# Designing a minibinder for a CHCH domain-containing protein

The target is a CHCH domain-containing protein from Euteleostomi.

Target sequence: MASPSPHDRSRKDDEDDPVEQMISRTGCAELHYAVQECMAEHQDWRVCQNQVQTFKDCMMSFQKARKEQLIKQRSASTESSPS

Starting binder: KTIEELMEEIQEKAEKLIEKRVERIKEKMKDKDDEEVSEKIEKVKFTYTLFFDILLDIAASEGDKDAFEAVLEMLD

Backbone model:
Amino acid sequence: MASPSPHDRSRKDDEDDPVEQMISRTGCAELHYAVQECMAEHQDWRVCQNQVQTFKDCMMSFQKARKEQLIKQRSASTESSPS
Amino acid sequence: KTIEELMEEIQEKAEKLIEKRVERIKEKMKDKDDEEVSEKIEKVKFTYTLFFDILLDIAASEGDKDAFEAVLEMLD
């Protein structure tokens, strides 16, 4: 069932950081965390290229969606790409 | 604003965000060994820089102003 984390329930000030919140909002936080875990094991980001690429792919999807959203907000009359 | 001006703003905001995080780490880890603090700072600098570099790289590959504006609004 649930596997409670012992003794790591202290405040997570890292999660209050604006950049950590930005990463969470992308939906790619798990992949960013995977890069961090790989760095902790190997202490060399060059070893972690697969994790970095996977995180980059996720961010590409996020960025495209966000750009479309902002364009929509700026244009109230018509869409530029009707179907 | 030009794409160059947008890139400069994004880089400035990113640098300030990273610097603020680094200073916060130094404050919280005042009683730790210098090696331990430096390792934490390097890890955070790497992971945050990676995040911002990817945002800028994606925007640059699209090559339009809307891509950079989306990144800048995100850093707001």

Every structure and outcome here is a computed prediction, with no binding measured in an experiment.

## Helix 3 and the target's basic residues

Candidate 1 introduces E42M, T47S and A70L into the binder. E42 has no steady contact, T47 meets target H32 and Q36, and A70 only grazes the target. It scores above the starting design and becomes the parent, the design on which further mutations are made. Binder L70 now rests against target R66, K67 and L70, while binder S47 adds a hydrogen bond to target H32. The leucine plausibly fills space that alanine leaves empty, though either change could contribute.

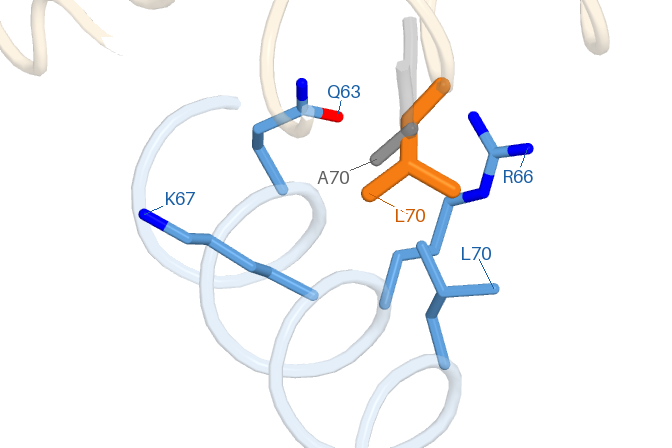
A70L beside target Q63, R66, K67 and L70, with the old side chain gray, the new one orange and target residues blue. Only one of the repeated predictions is pictured each time, with dashes for its possible hydrogen bonds; the discussion ignores those that don't recur across predictions.

Candidate 2 carries E39R, D66L and E73D. Binder E39 has no lasting partner, while D66 and E73 form salt bridges with target R74 and R66, respectively. It scores level with the parent, which stays. Binder D73 keeps its bridge, and L66 lies against target K67, L70 and I71, so packing may offset the lost charge pair.

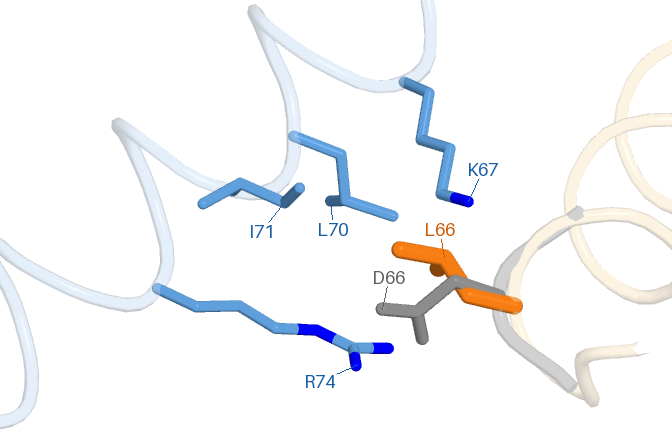
D66L with target K67, L70, I71 and R74.

## Helix 2 and its neighbors

Candidate 3 combines Y48W, F51Y and D66E. Binder Y48 hydrogen-bonds to target D17 and E20, F51 nestles among target V19, M22, I23, T26 and M59, and D66 pairs with target R74. The result scores far below the parent and is discarded. The new side chains lose target E20, M22, T26 and R74. One likely cost is placing tyrosine's hydroxyl in a largely nonpolar patch.

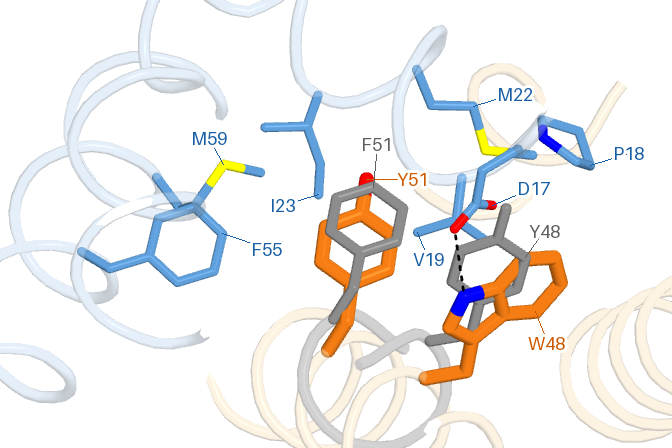
F51Y and Y48W near target D17, V19, M22, I23 and M59.

Candidate 4 makes D57L, D66G and A67K. The binder's two aspartates pair with target K56 and R74, and its A67 has a backbone hydrogen bond to target Q63. This one scores below the parent and is dropped. All three interactions disappear. Glycine may also loosen helix 3, and the new lysine brings positive charge near target K67.

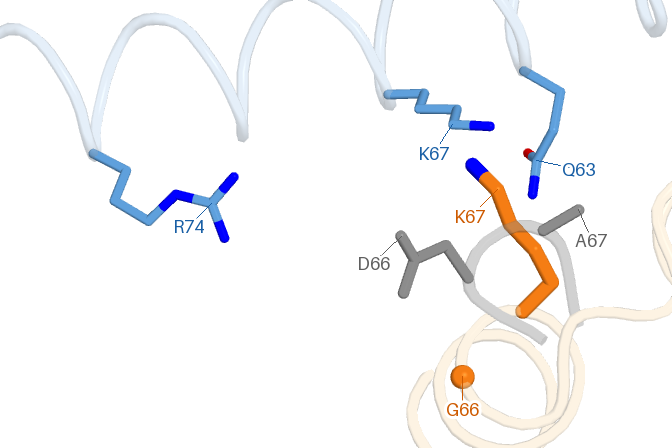
A67K and D66G with target Q63, K67 and R74.

In candidate 5 the mutations are E4A, R21E and Y48R. Binder E4 has no steady contact, R21 bridges to target D14, and Y48 touches target D17, V19 and E20. It scores about even, leaving the parent in place. Binder R48 pairs with target E20 and still touches V19, perhaps compensating for binder E21 sitting near the like-charged target D17.

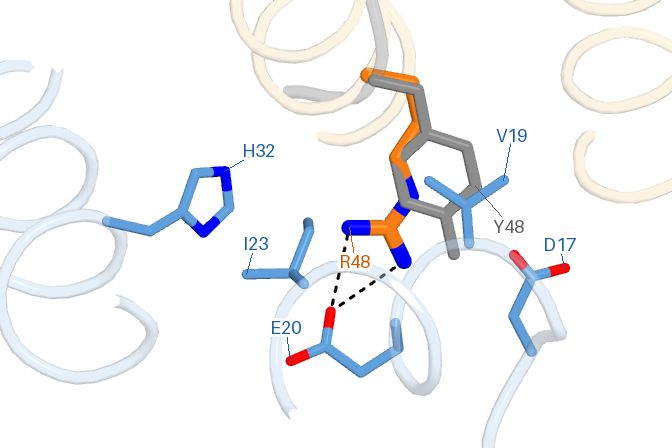
Y48R near target D17, V19 and E20.

Candidate 6 applies R21W, Y48K and F51Q, replacing two binder residues that meet the target's acidic stretch and the phenylalanine in its nonpolar patch. It scores far below the parent and is set aside. No reliable pose emerges, so contacts cannot explain the result, although glutamine is chemically a poor substitute for a nonpolar ring.

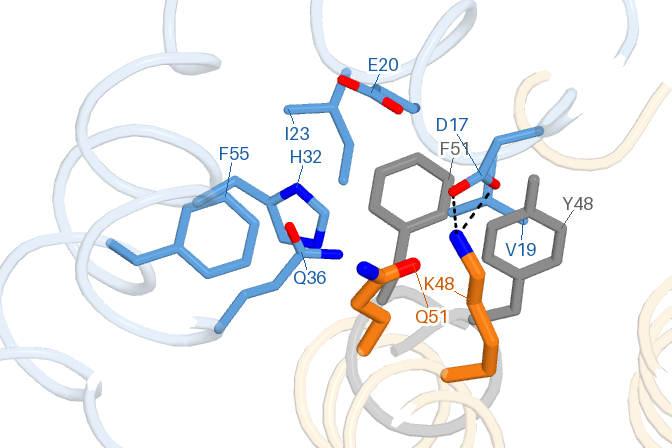
F51Q and Y48K with target D17, V19, E20, I23 and F55.

Candidate 7 has F51I, E62H and V71Q. Binder F51 fills the patch, whereas E62 and V71 merely brush the target around Q63. The parent stays, as the candidate scores far below it. Binder I51 reaches only target I23 and H32, and a new hydrogen bond from binder Q71 to target Q63 brings no rescue. Being hydrophobic is apparently insufficient at 51; shape and reach seem to matter too.

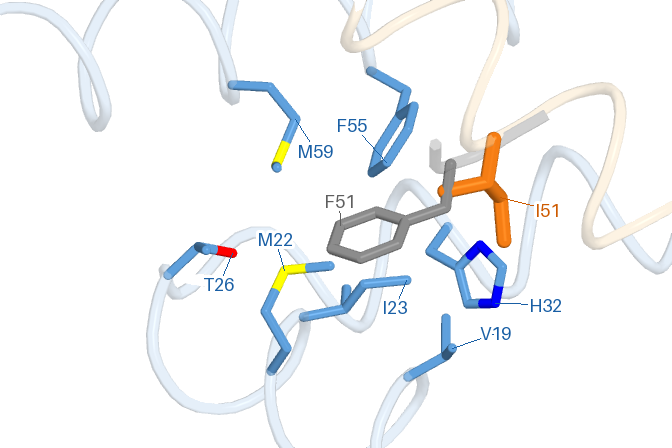
F51I amid target V19, M22, I23, T26, H32 and M59.

Candidate 8 brings together L17A, F51S and D57N. Binder L17 leans on target V19, beside F51's patch, and D57 pairs with target K56. It scores far below the parent and is not kept. Binder S51 hydrogen-bonds to target H32 and touches F55, but loses the ring's former partners, while the other two positions largely disengage. Lost nonpolar packing is the probable cause.

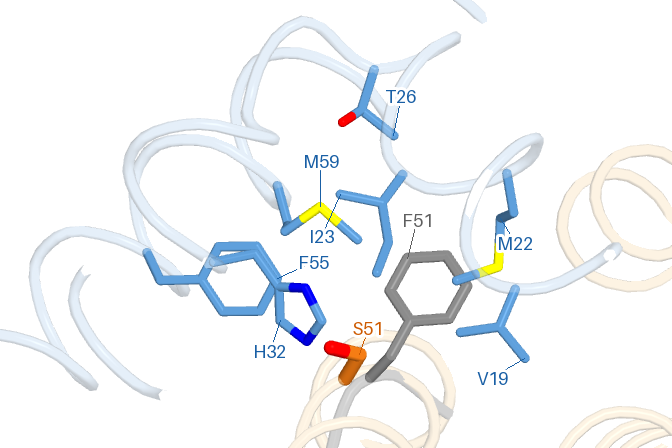
F51S with target M22, I23, H32, F55 and M59.

Candidate 9 tests Y48E, F52H and I58L. Binder Y48 meets target D17, V19 and E20, F52 touches target V19, and I58 covers target M59, M60 and Q63. The candidate scores on a par with the parent, which is retained. Binder E48 sits near two target acids, H52 hardly reaches the target, and L58 loses target M59. New salt bridges from binder R24 and K28 may compensate, but position 48 evidently tolerates even a charge mismatch.

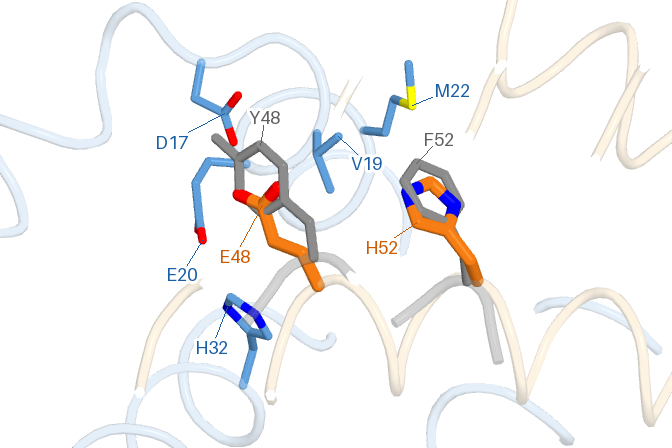
Y48E and F52H near target D17, V19, E20 and M22.

## The loop and the contacts of helices 2 and 3

Candidate 10 contains F52Y, D64W and L75Y. Binder F52 and L75 touch target V19 and M22, respectively, and D64, in the loop, pairs with target K67. It scores far below the parent and is rejected. The prediction yields no trustworthy pose, leaving the cause open; crowding by three bulkier side chains is one possibility.

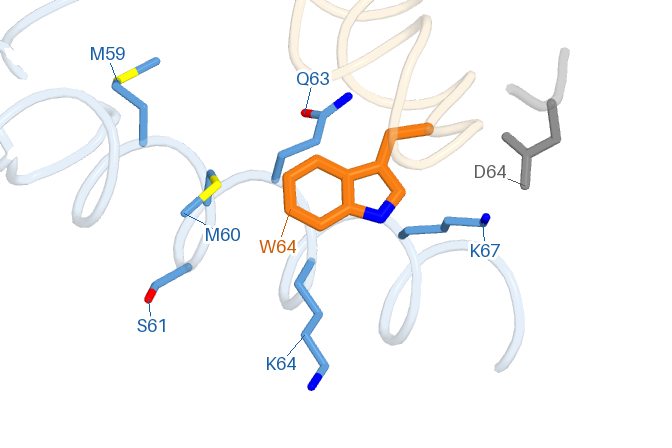
D64W, laid onto the parent's pose, near target M60, Q63, K64 and K67.

Candidate 11 changes helix 2 with S47G, L50M and I54V. Binder S47 hydrogen-bonds to target H32, L50 touches target V35, and I54 lies on target F55, K56 and M59. It scores much like the parent, which carries on. Binder G47 preserves the backbone bond, M50 adds target H32 and F55, and V54 keeps the same partners. Preserved packing probably explains the tolerance.

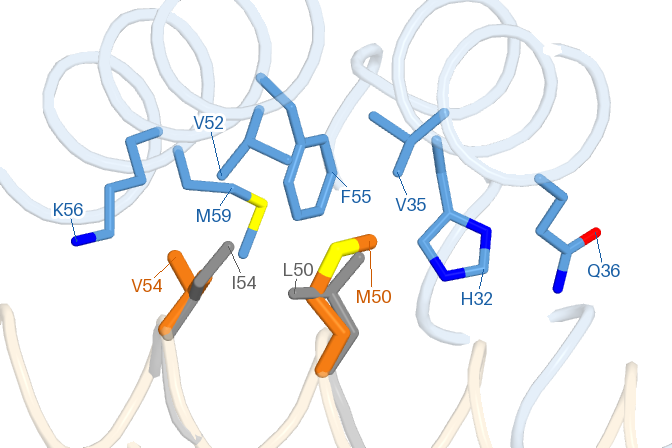
I54V and L50M with target H32, V35, F55, K56 and M59.

Candidate 12 makes T49G, A67S and L75M. Binder T49 has no regular contact, A67 bonds through the backbone to target Q63, and L75 rests on target M22. Scoring above the parent, it takes over that role. Binder S67 keeps the backbone bond and adds a hydrogen bond to target K67, while M75 stays on target M22. A small hydroxyl may suit the lysine's neighborhood, though no mutation is tested alone.

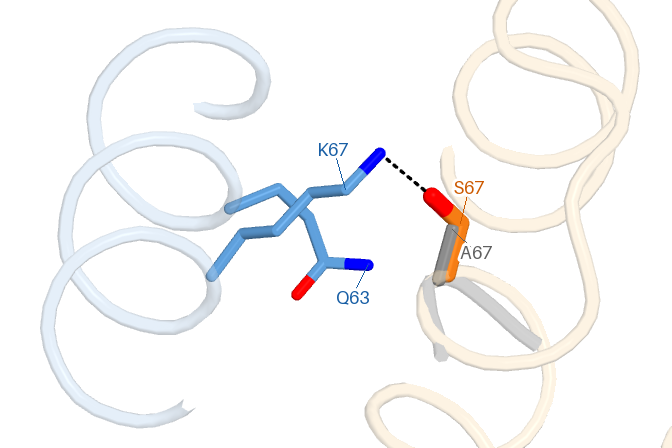
A67S beside target Q63 and K67.

Candidate 13 carries L17I, D66N and E73Q. Binder L17 touches target P18 and V19, while D66 and E73 pair with target R74 and R66. It scores below the parent and goes no further. Both salt bridges become hydrogen bonds, and binder I17 makes only glancing contact. The amides keep their partners but forfeit charge attraction, which, with the looser packing, could explain the drop.

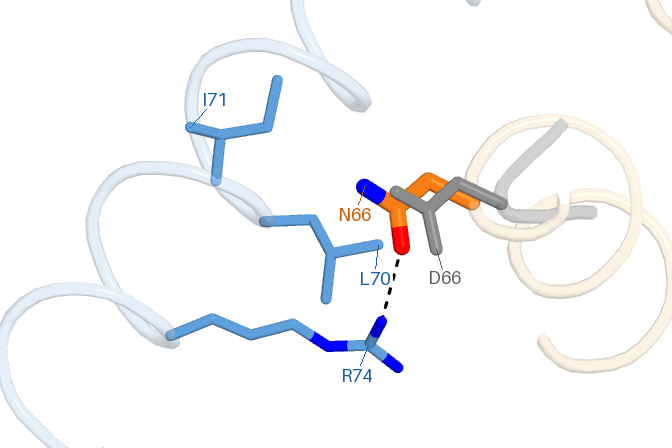
D66N with target L70, I71 and R74.

## Helices 1 and 2 along the target

Candidate 14 introduces R21Q, I54W and E73Q. Binder R21 lies against target D14 and D17, I54 against target F55, K56 and M59, and E73 pairs with target R66. It scores far below the parent, so none of these is kept. Binder W54 trades target M59 for V52, and both glutamines lose firm contact. Tryptophan may be too large where valine fits.

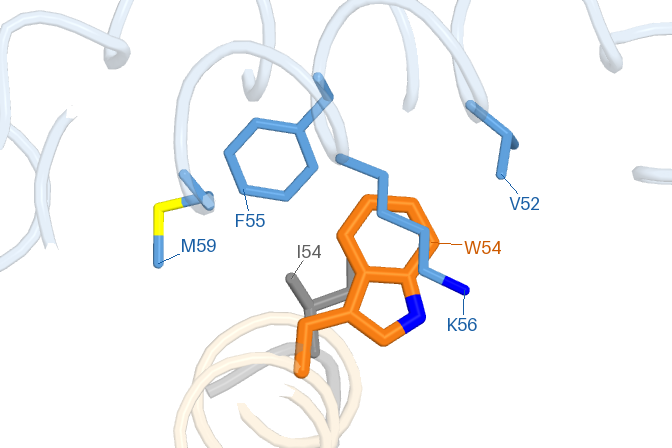
I54W among target V52, F55, K56 and M59.

Candidate 15 uses Y48E, F51E and E73M at the binder positions facing target E20, the nonpolar patch and target R66, respectively. It scores far below the parent, which remains. Binder E51 retains no packing and hydrogen-bonds to target H32, E48 lies near the acidic target D17, and M73 cannot form a salt bridge. Since Y48E was tolerated earlier, a charge replacing the ring at 51 is the stronger suspect.

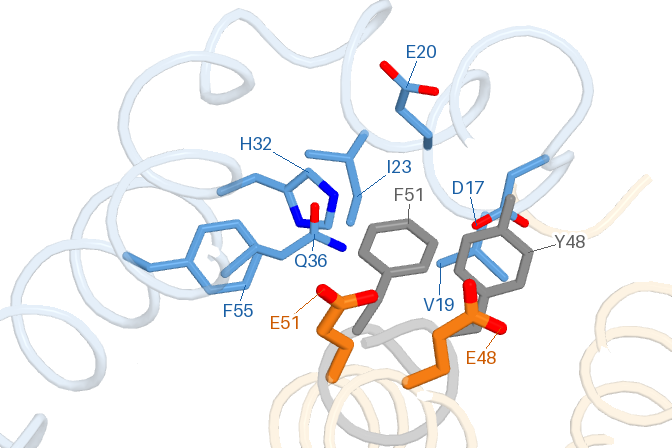
F51E and Y48E near target D17, V19, E20, I23 and H32.

Candidate 16 combines F51Y, F52L and D57S. Both binder phenylalanines touch target V19 and M22, and D57 pairs with target K56. It scores far below the parent and is left behind. Binder Y51 keeps most partners but loses target T26, L52 disengages, and the salt bridge goes. The hydroxyl is again suspect, although the other losses may matter as much.

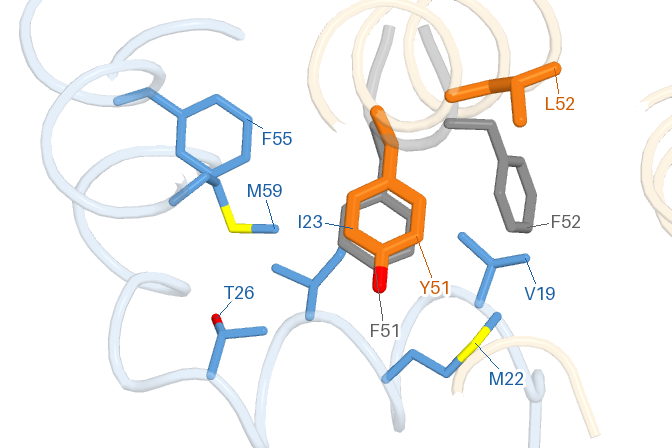
F51Y and F52L with target V19, M22, I23, T26 and M59.

Candidate 17 makes R21K, K43A, Y48R and I54T. Binder R21 and Y48 both touch target D17, K43 has no steady partner, and I54 lies on target F55, K56 and M59. It scores above the parent and replaces it. Binder K21 and R48 both form salt bridges with target D17, A43 settles against target Q36, M39 and A40, and T54 keeps target K56 and M59. Charge pairing and the closer approach that alanine allows are plausible gains, but the credit cannot be divided.

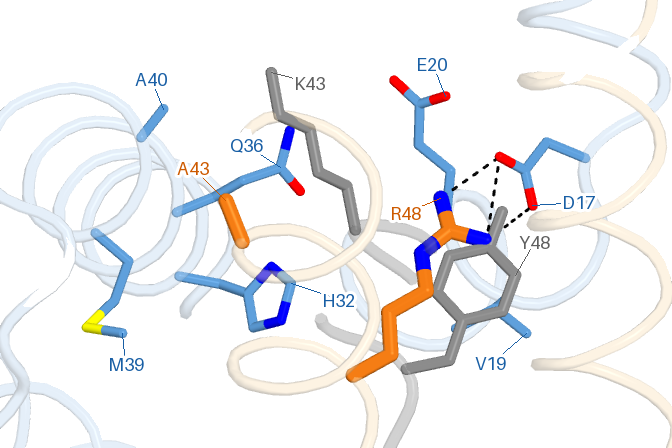
Y48R and K43A with target D17, V19, Q36, M39 and A40.

## The whole interface

Candidate 17 is the best design overall. It inherits the mutations of candidates 1 and 12, scores far above the start, and has a confidently predicted interface.

Final binder: KTIEELMEEIQEKAEKLIEKKVERIKEKMKDKDDEEVSEKIMAVKFSRGLFFDTLLDIAASEGDKDSFELVLEMMD

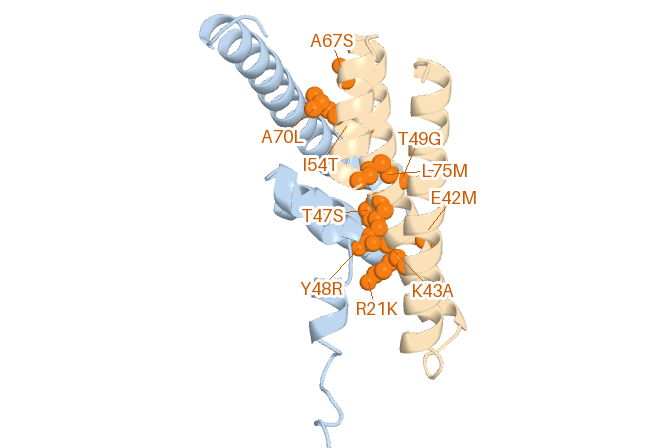
The final complex, with the target pale blue, the binder pale orange and side chains that differ from the start as orange spheres.

The predictions favor a nonpolar core built around binder F51, facing target M22, I23, T26, F55 and M59. Every candidate that replaces it scores far below its parent, though always with other mutations present. Binder F46, L50, F52, L55, I58, M74 and M75 extend this core. The favored design has small side chains at binder 43, 47 and 67, a modest one at 54, and leucine at 70.

Around the core, the predictions favor complementary charge: basic residues at binder 21, 24, 28 and 48 toward target D13 and D17, and acids at binder 62, 64, 66 and 73 toward target R66, K67 and R74. Individual pairs can be negotiable, as positions 48 and 66 show. The changes to avoid are replacing binder F51 and, less certainly, adding bulk at 54, 64 or 75 or removing several salt bridges together.